Designing an antibody Fv against a DUF305 protein

The target was a DUF305 domain-containing protein from Hyphomicrobiales, or possibly one domain of it. The binding site was mostly helical, with a short loop, and mixed acidic, basic and hydrophobic side chains.

Target sequence: MKKIIAALCISCASIGYSAAQNVNQNIVDKAQGAASAVSQTLSASSTALDKVNESMMKNMSVKMSGNADVDFIKMMLAHHKGAVDMAEVELQYGKDPEARKLAETIISAQQKEITEMQDWLKKHDSQ

Starting Fv: VH: EVQLVESGGGLVQPGGSLRLSCAASGFTFGNYGMHWVRQAPGKGLEWVAYINTESGLTYYADSVKGRFTISADTSKNTAYLQMNSLRAEDTAVYYCARALDLVRLLAMDYWGQGTLVTVSS VL: DIQMTQSPSSLSASVGDRVTITCRASQSIDDYLAWYQQKPGKAPKLLIYSASTLQSGVPSRFSGSRSGTDFTLTISSLQPEDFATYYCQQHFITPATFGQGTKVEIK

Computed backbone of the complex, before any changes:
Amino acid sequence: MKKIIAALCISCASIGYSAAQNVNQNIVDKAQGAASAVSQTLSASSTALDKVNESMMKNMSVKMSGNADVDFIKMMLAHHKGAVDMAEVELQYGKDPEARKLAETIISAQQKEITEMQDWLKKHDSQ
Amino acid sequence: EVQLVESGGGLVQPGGSLRLSCAASGFTFGNYGMHWVRQAPGKGLEWVAYINTESGLTYYADSVKGRFTISADTSKNTAYLQMNSLRAEDTAVYYCARALDLVRLLAMDYWGQGTLVTVSS
Amino acid sequence: DIQMTQSPSSLSASVGDRVTITCRASQSIDDYLAWYQQKPGKAPKLLIYSASTLQSGVPSRFSGSRSGTDFTLTISSLQPEDFATYYCQQHFITPATFGQGTKVEIK
Repeated sequence: MKKIIAALCISCASIGYSAAQNVNQNIVDKAQGAASAVSQTLSASSTALDKVNESMMKNMSVKMSGNADVDFIKMMLAHHKGAVDMAEVELQYGKDPEARKLAETIISAQQKEITEMQDWLKKHDSQ
Repeated sequence: EVQLVESGGGLVQPGGSLRLSCAASGFTFGNYGMHWVRQAPGKGLEWVAYINTESGLTYYADSVKGRFTISADTSKNTAYLQMNSLRAEDTAVYYCARALDLVRLLAMDYWGQGTLVTVSS
Repeated sequence: DIQMTQSPSSLSASVGDRVTITCRASQSIDDYLAWYQQKPGKAPKLLIYSASTLQSGVPSRFSGSRSGTDFTLTISSLQPEDFATYYCQQHFITPATFGQGTKVEIK
């Protein structure tokens, strides 16, 4: 995960000044302290979203069977589960009413599709 | 009948560890989230942790984050609370409780009887 | 974190009285509030969820309401078995915080 401090350091290239470097180091130290406190609060949700994204990407990396229908359903099932999990994280940490309402809509709609895809796989994988 | 039974409480020294279990029966375990809630002697209720038993996602109170781990084994219908680096202020009765669903309705409709954890030198 | 401020901390009332307990959230929690009853030595029991929805098996004398960030538990006619401590809890965002509790004693 990239920290704000790293991006700040990248943007400081090209003009060398010893007095500016001293001020930048003091600002960086203070920003690191503040970012660490804020990052601890926000990193719970960001950590959860990162884990969901990693799990979704892993699960979408299905071995292709050569059957387009089976491959689509398996990949889309993994995608939908990831989307539902992201929406869950939003409902546990998010405070904005509009984003939360969207998350609830995503869960409701995609949970129905997850059920349909699971049922489809039962019928076609058992054959 | 929905039942939740906690176990694993006891006396432990500061810095020690305990693992609590919450054995569930009478419902489809993976359809409901699970909470741990604690109550220090003579004090109010304090929420500790939550797990969505289907997604595996977990959430913690700041007072326990990094020290406690909630987990669930759906094949055994059991939730767990691994408690490490225990402190005197962790002394409490620990309850497991079932959420009404997995994500939205997290009110706790069934509770276990509680298991006492005492952290004392 | 969302603080849940319960008032009063305790109250005494007679059988038959209307009892009102208030819980204020430090920010908006929509309707994601539950009320619990706890008797000494027992686990809590869910009374109300979603601010105003009565849990199955809970007597109809219990009700919940919301006005903005203020939530109210009402017992319309207090009964002897209603001696207990009552807690509100928000589950809008993590951490899912409880109020400090209101002890109800019968005179």

All structures, gains, losses and neutral effects described here were estimated by computation, not measured. Numbering runs sequentially along each chain and follows no antibody scheme. Binder residues carry VH or VL, and unprefixed residues are the target's. Each design was built on, and compared with, the best one so far, called the template.

In the starting model, CDR-H2 surrounded E88, with hydrogen bonds from VH N52, VH S55 and VH Y59. CDR-H3 reached L91, Q92 and E104, while CDR-L3 lay along Q92, Y93, K95 and R100.

1. VH Y59H + VL Y32Q + VL T94V ranked far lower than the starting template. VH Y59 had hydrogen-bonded to E88 and packed against Q92 and Y93, VL T94 had hydrogen-bonded to Q92, and VL Y32 had only grazed R100 and E104. Histidine has less reach than tyrosine and valine lacks threonine's hydroxyl, so polar contacts may have suffered, but no reliable pose emerged to show it.

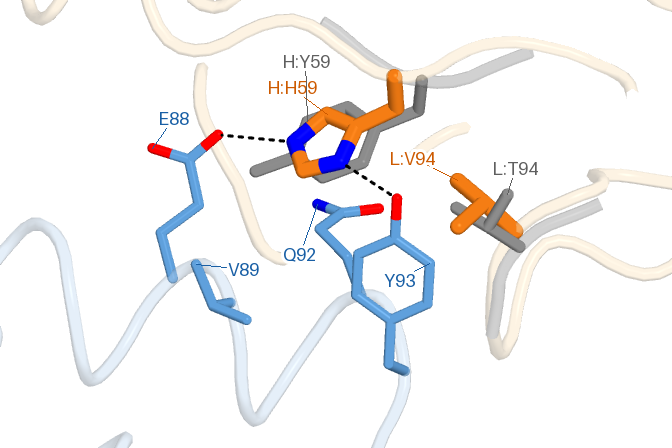
VH Y59H and VL T94V near E88, Q92 and Y93, with old side chains gray, new ones orange and target residues blue. These views use one predicted model apiece and draw its polar contacts as dashes; the description keeps to bonds found in a majority of the models.

2. VH L57V + VH Y59R + VL I93A was a much poorer predicted binder. VH L57 had rested on V52, D85 and E88, and VL I93 on Q92, Y93 and K95. Shortening both while removing the VH Y59 ring plausibly cost too much packing, although the new complex could not be modelled with confidence.

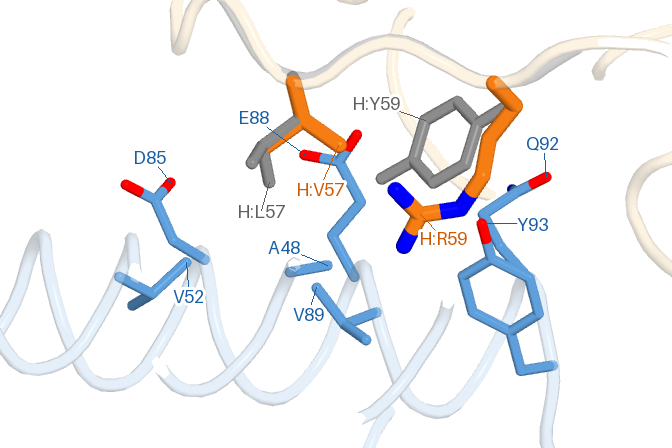
VH Y59R and VH L57V, laid onto the earlier pose, near V52, D85, E88 and Y93.

3. VH T58Q + VH V103F + VH A107V was predicted to be advantageous and became the template. VH V103 had packed on E88 and L91, with a backbone hydrogen bond to Q92. The pose shifted, and VH F103 lay against E104 and I107 instead, while VH L102 reached I107 and VH L105 covered E88 and Q92. An aromatic ring suits the nonpolar surface of I107, making it a likely contributor. The other two positions made no steady target contact before or after, but indirect effects could not be excluded.

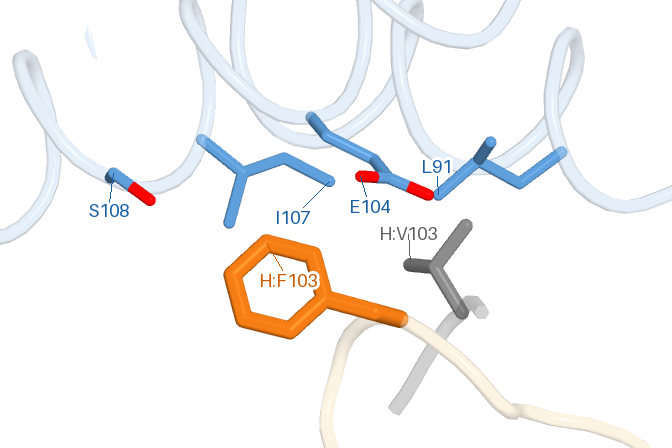
VH V103F near L91, E104, I107 and S108, with the old binder laid onto the new pose.

4. VH Y59W + VH L105R + VH L106F was disfavored by the calculation. VH W59 hydrogen-bonded to Y93 in place of E88, VH R105 added a bond to the L91 backbone, and VH F106 packed on Q92. However, VL I93 lost K95 and VL T94 lost a hydrogen bond to Q92. Three bulkier side chains around Q92 may have disturbed the neighboring light chain.

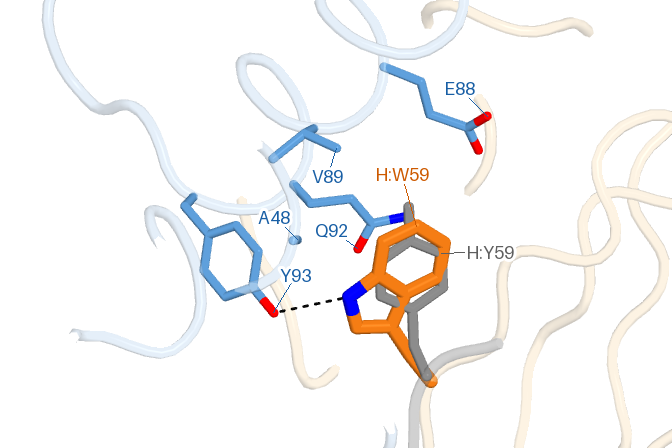
VH Y59W beside E88, V89, Q92 and Y93.

5. VH E54Q + VH L102S + VH L105R ranked lower. VH Q54 gained contacts with S55 and K81, and VH R105 hydrogen-bonded to Q92. The small VH S102 only brushed I107 and Q111, where leucine had packed. The pose moved, and the VH Y59 bond to E88 and VL Y32 packing on R100 disappeared. The new polar contacts apparently did not repay these losses.

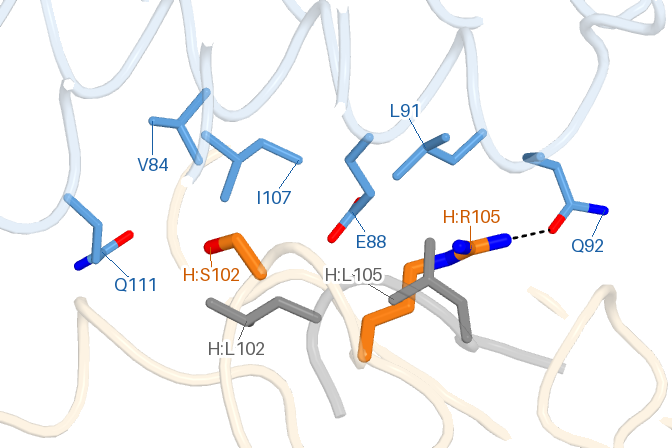
VH L105R and VH L102S near E88, Q92, I107 and Q111.

6. VH L57Y + VH L105I + VL F92Y was predicted to be severely damaging. The original residues had all made contact: VH L57 with V52 and D85, VH L105 with E88 and Q92, and VL F92 with K95 and R100. Added bulk or altered branching may have fitted poorly, but without a dependable pose the cause remained open.

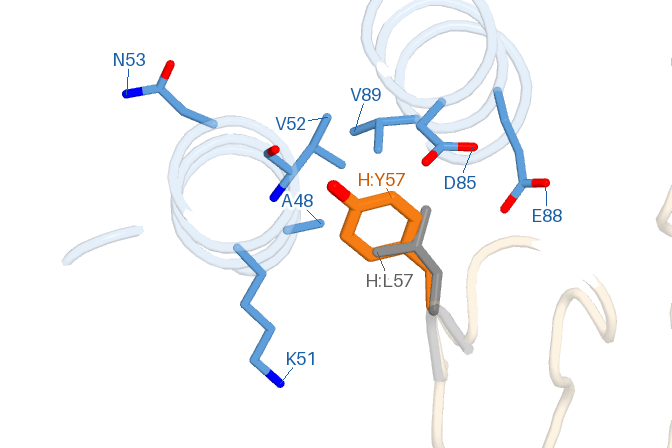
VH L57Y, laid onto the earlier pose, near A48, K51, V52 and D85.

7. VH Y50L + VH E54Y + VL I93F was expected to be a much weaker binder. VH Y54 gained a hydrogen bond to K81, but VH L50 lost tyrosine's faint contact with E88 and Q92, and VL F93 no longer packed on Y93. Packing on D85, I107 and R100 also diminished elsewhere. A flat ring may have suited the Q92–K95 stretch less well than isoleucine.

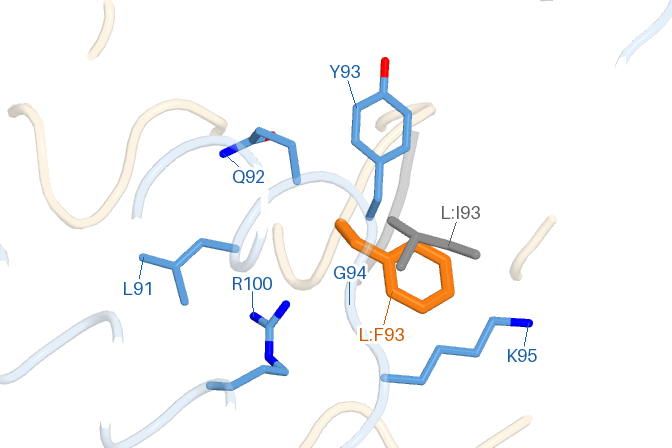
VL I93F beside Q92, Y93, G94 and K95.

8. VH F103V + VL F92Y + VL I93G was a poorer predicted binder. VH V103 still reached E104 and I107, though VH L102 lost I107. VL Y92 kept its hold on R100 and exchanged packing on K95 for a bond to its backbone. VL G93, having no side chain, gave up the packing on Q92, Y93 and K95, which was the most evident loss.

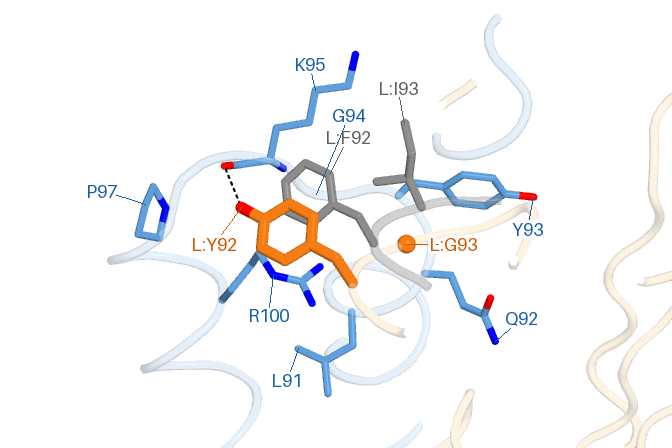
VL F92Y and VL I93G near Q92, Y93, K95 and R100.

9. VH L102K was favored by the calculation and was carried forward. Leucine had packed on I107 and Q111, whereas lysine hydrogen-bonded to Q111. As the only substitution, it could be credited with the gain. A long side chain with a polar tip probably suited this partly polar patch, and positive charge may also have complemented the acidic residues of the site.

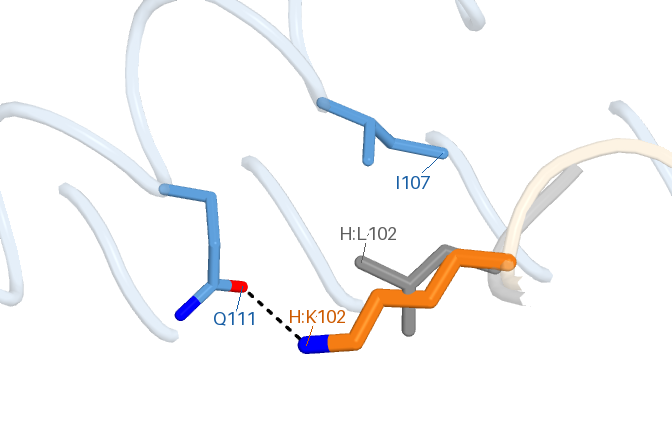
VH L102K beside I107 and Q111.

10. VH Y50W + VH L106I + VL F92Y ranked far below the new template and gave no trustworthy pose. VH Y50 and VH L106 had sat at the edge of contact with Q92, while VL F92 had packed on K95 and R100. Reshaping side chains near the junction of the two variable domains may have upset the fit, but the contacts did not settle this.

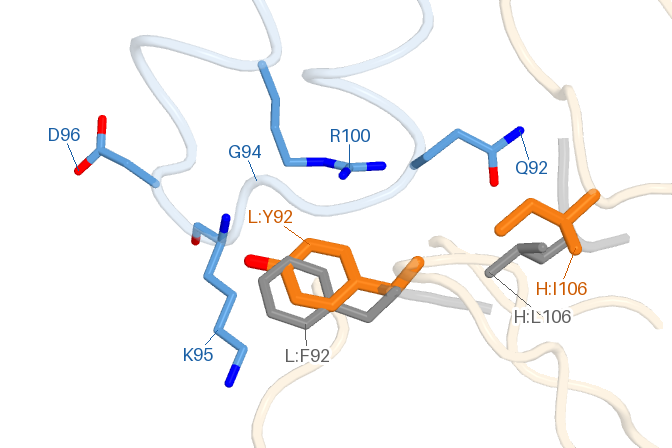
VL F92Y and VH L106I near Q92, K95 and R100.

11. VH Y50H + VH S55Y + VH L106Y was predicted to be damaging. VH H50 remained marginal, VH Y55 packed on D85, and VH Y106 packed on and hydrogen-bonded to Q92. Meanwhile VH Y59 lost its bond to E88, VL I93 lost K95, and VL T94 lost a bond to Q92. The same light-chain losses had accompanied VH F106 in design 4, suggesting that a ring here competed with CDR-L3 for Q92.

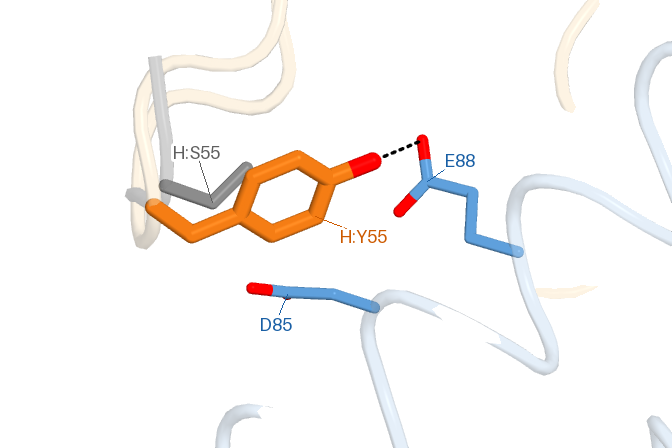
VH S55Y beside D85 and E88.

12. VH M34I + VH E54N + VH L105P was expected to be a much stronger binder and became the template. VH E54 had made no steady contact, whereas VH N54 packed on K81 and D85 and hydrogen-bonded to D85. VH P105 kept E88 and Q92 but released L91, and neither residue at VH position 34 held the target. VH N52 gained a bond to D85, VH Y50 took over from VH Y59 in bonding to E88, and VH L57 left V52 and D85. A short neutral amide suits an acidic neighbor, and proline may have stiffened CDR-H3, though neither was tested alone. Removing the charge had not sufficed in designs 5 and 7.

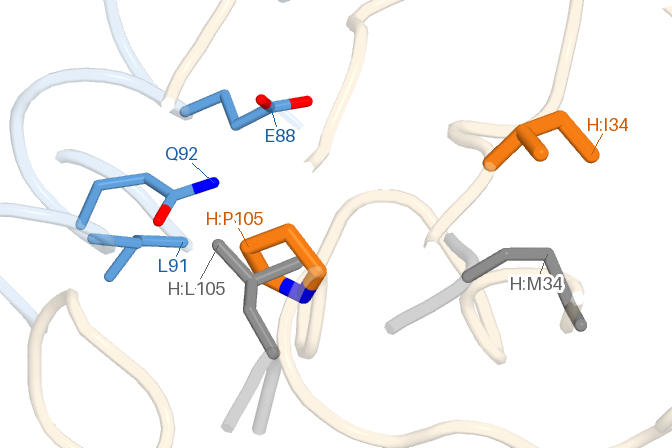
VH L105P and VH M34I, shown with E88, L91 and Q92.

13. VH S55E + VL Y32S + VL I93Q was strongly disfavored, and its pose was uncertain. VH S55 had packed on D85, where glutamate would risk repulsion. VL Y32 had by now been hydrogen-bonding to R100 and E104, probably beyond the reach of serine. Glutamine also replaced the nonpolar VL I93 against Y93, so any of the three could have contributed.

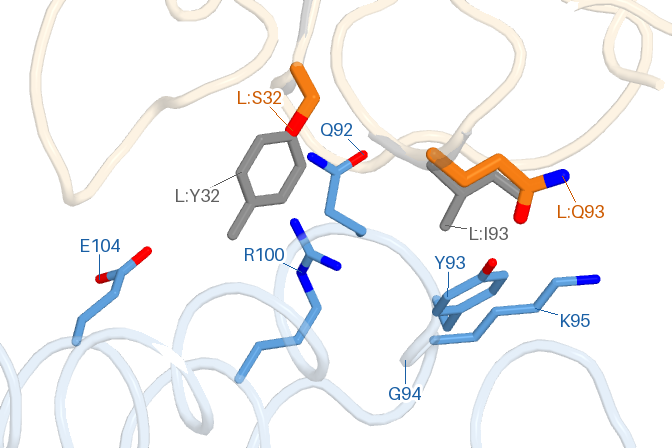
VL I93Q and VL Y32S, laid onto the earlier pose, near Y93, K95, R100 and E104.

14. VH N52Y + VL F92S + VL I93Q ranked much lower, also without a confident placement. VH N52 had bonded to both D85 and E88, an arrangement that bulky tyrosine was unlikely to reproduce. The two polar VL replacements probably weakened packing against Y93 and the long carbon stems of K95 and R100.

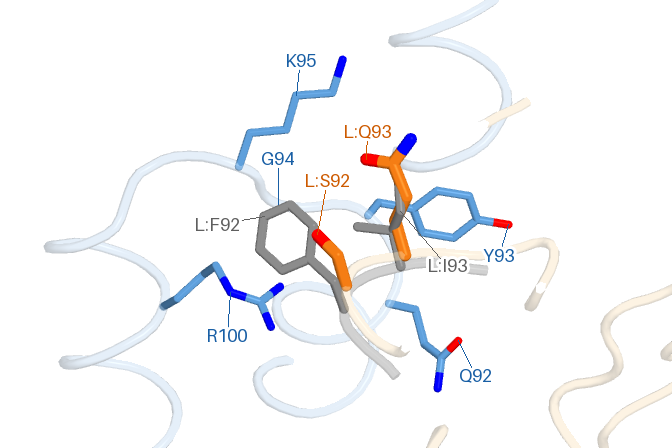
VL F92S and VL I93Q near Q92, Y93, K95 and R100.

15. VH L106T + VL I93H + VL T94N was a far poorer predicted binder. VH T106 lost Q92, VL H93 kept only Q92, and VL N94 retained a backbone bond to Q92 but no longer packed on it or on Y93. New contacts, including a salt bridge from VH K102 to D85, apparently could not offset the thinner packing.

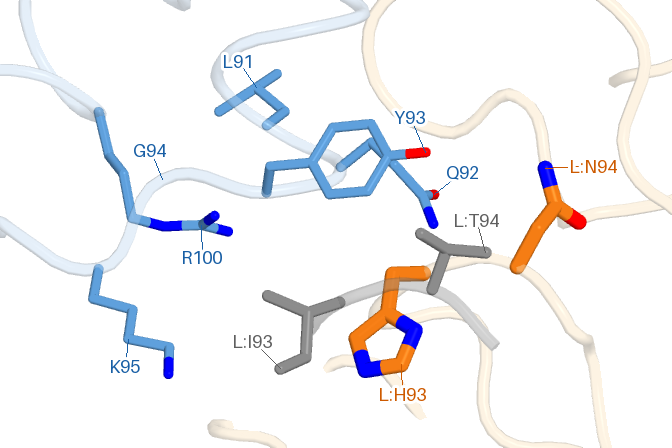
VL I93H and VL T94N near Q92, Y93 and K95.

The best design overall was design 12, which ranked far above the start and had a confidently predicted interface. It carried VH M34I + E54N + T58Q + L102K + V103F + L105P + A107V, with VL unchanged.

Final Fv: VH: EVQLVESGGGLVQPGGSLRLSCAASGFTFGNYGIHWVRQAPGKGLEWVAYINTNSGLQYYADSVKGRFTISADTSKNTAYLQMNSLRAEDTAVYYCARALDKFRPLVMDYWGQGTLVTVSS VL: DIQMTQSPSSLSASVGDRVTITCRASQSIDDYLAWYQQKPGKAPKLLIYSASTLQSGVPSRFSGSRSGTDFTLTISSLQPEDFATYYCQQHFITPATFGQGTKVEIK

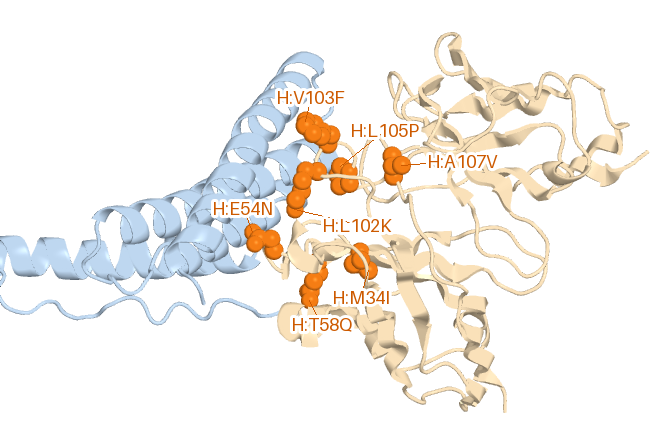
The final complex, with the target pale blue, the binder pale orange and side chains that differ from the start as orange spheres.

For this target, the predictions favored neutral hydrogen-bond donors facing D85 and E88, supplied by VH Y50, VH N52 and VH N54. Around I107 they favored an aromatic VH F103 and a long, basic VH K102, which in the final model packed on V84 and I107 instead of bonding to Q111. Q92 was covered by VH Y59, VH P105, VH L106 and VL T94, the last also bonding backbone to backbone. Y93, K95 and R100 were best served by nonpolar packing from VL I93 and VL F92, with VL Y32 bonding to R100 and E104.

The predictions argued against added bulk around Q92, negative charge beside D85, and small or polar replacements for the nonpolar CDR-L3 residues. Every design that altered VL or VH Y59 ranked lower. Because all substitutions except VH L102K came in groups, these preferences were better supported as patterns than as rules for single positions.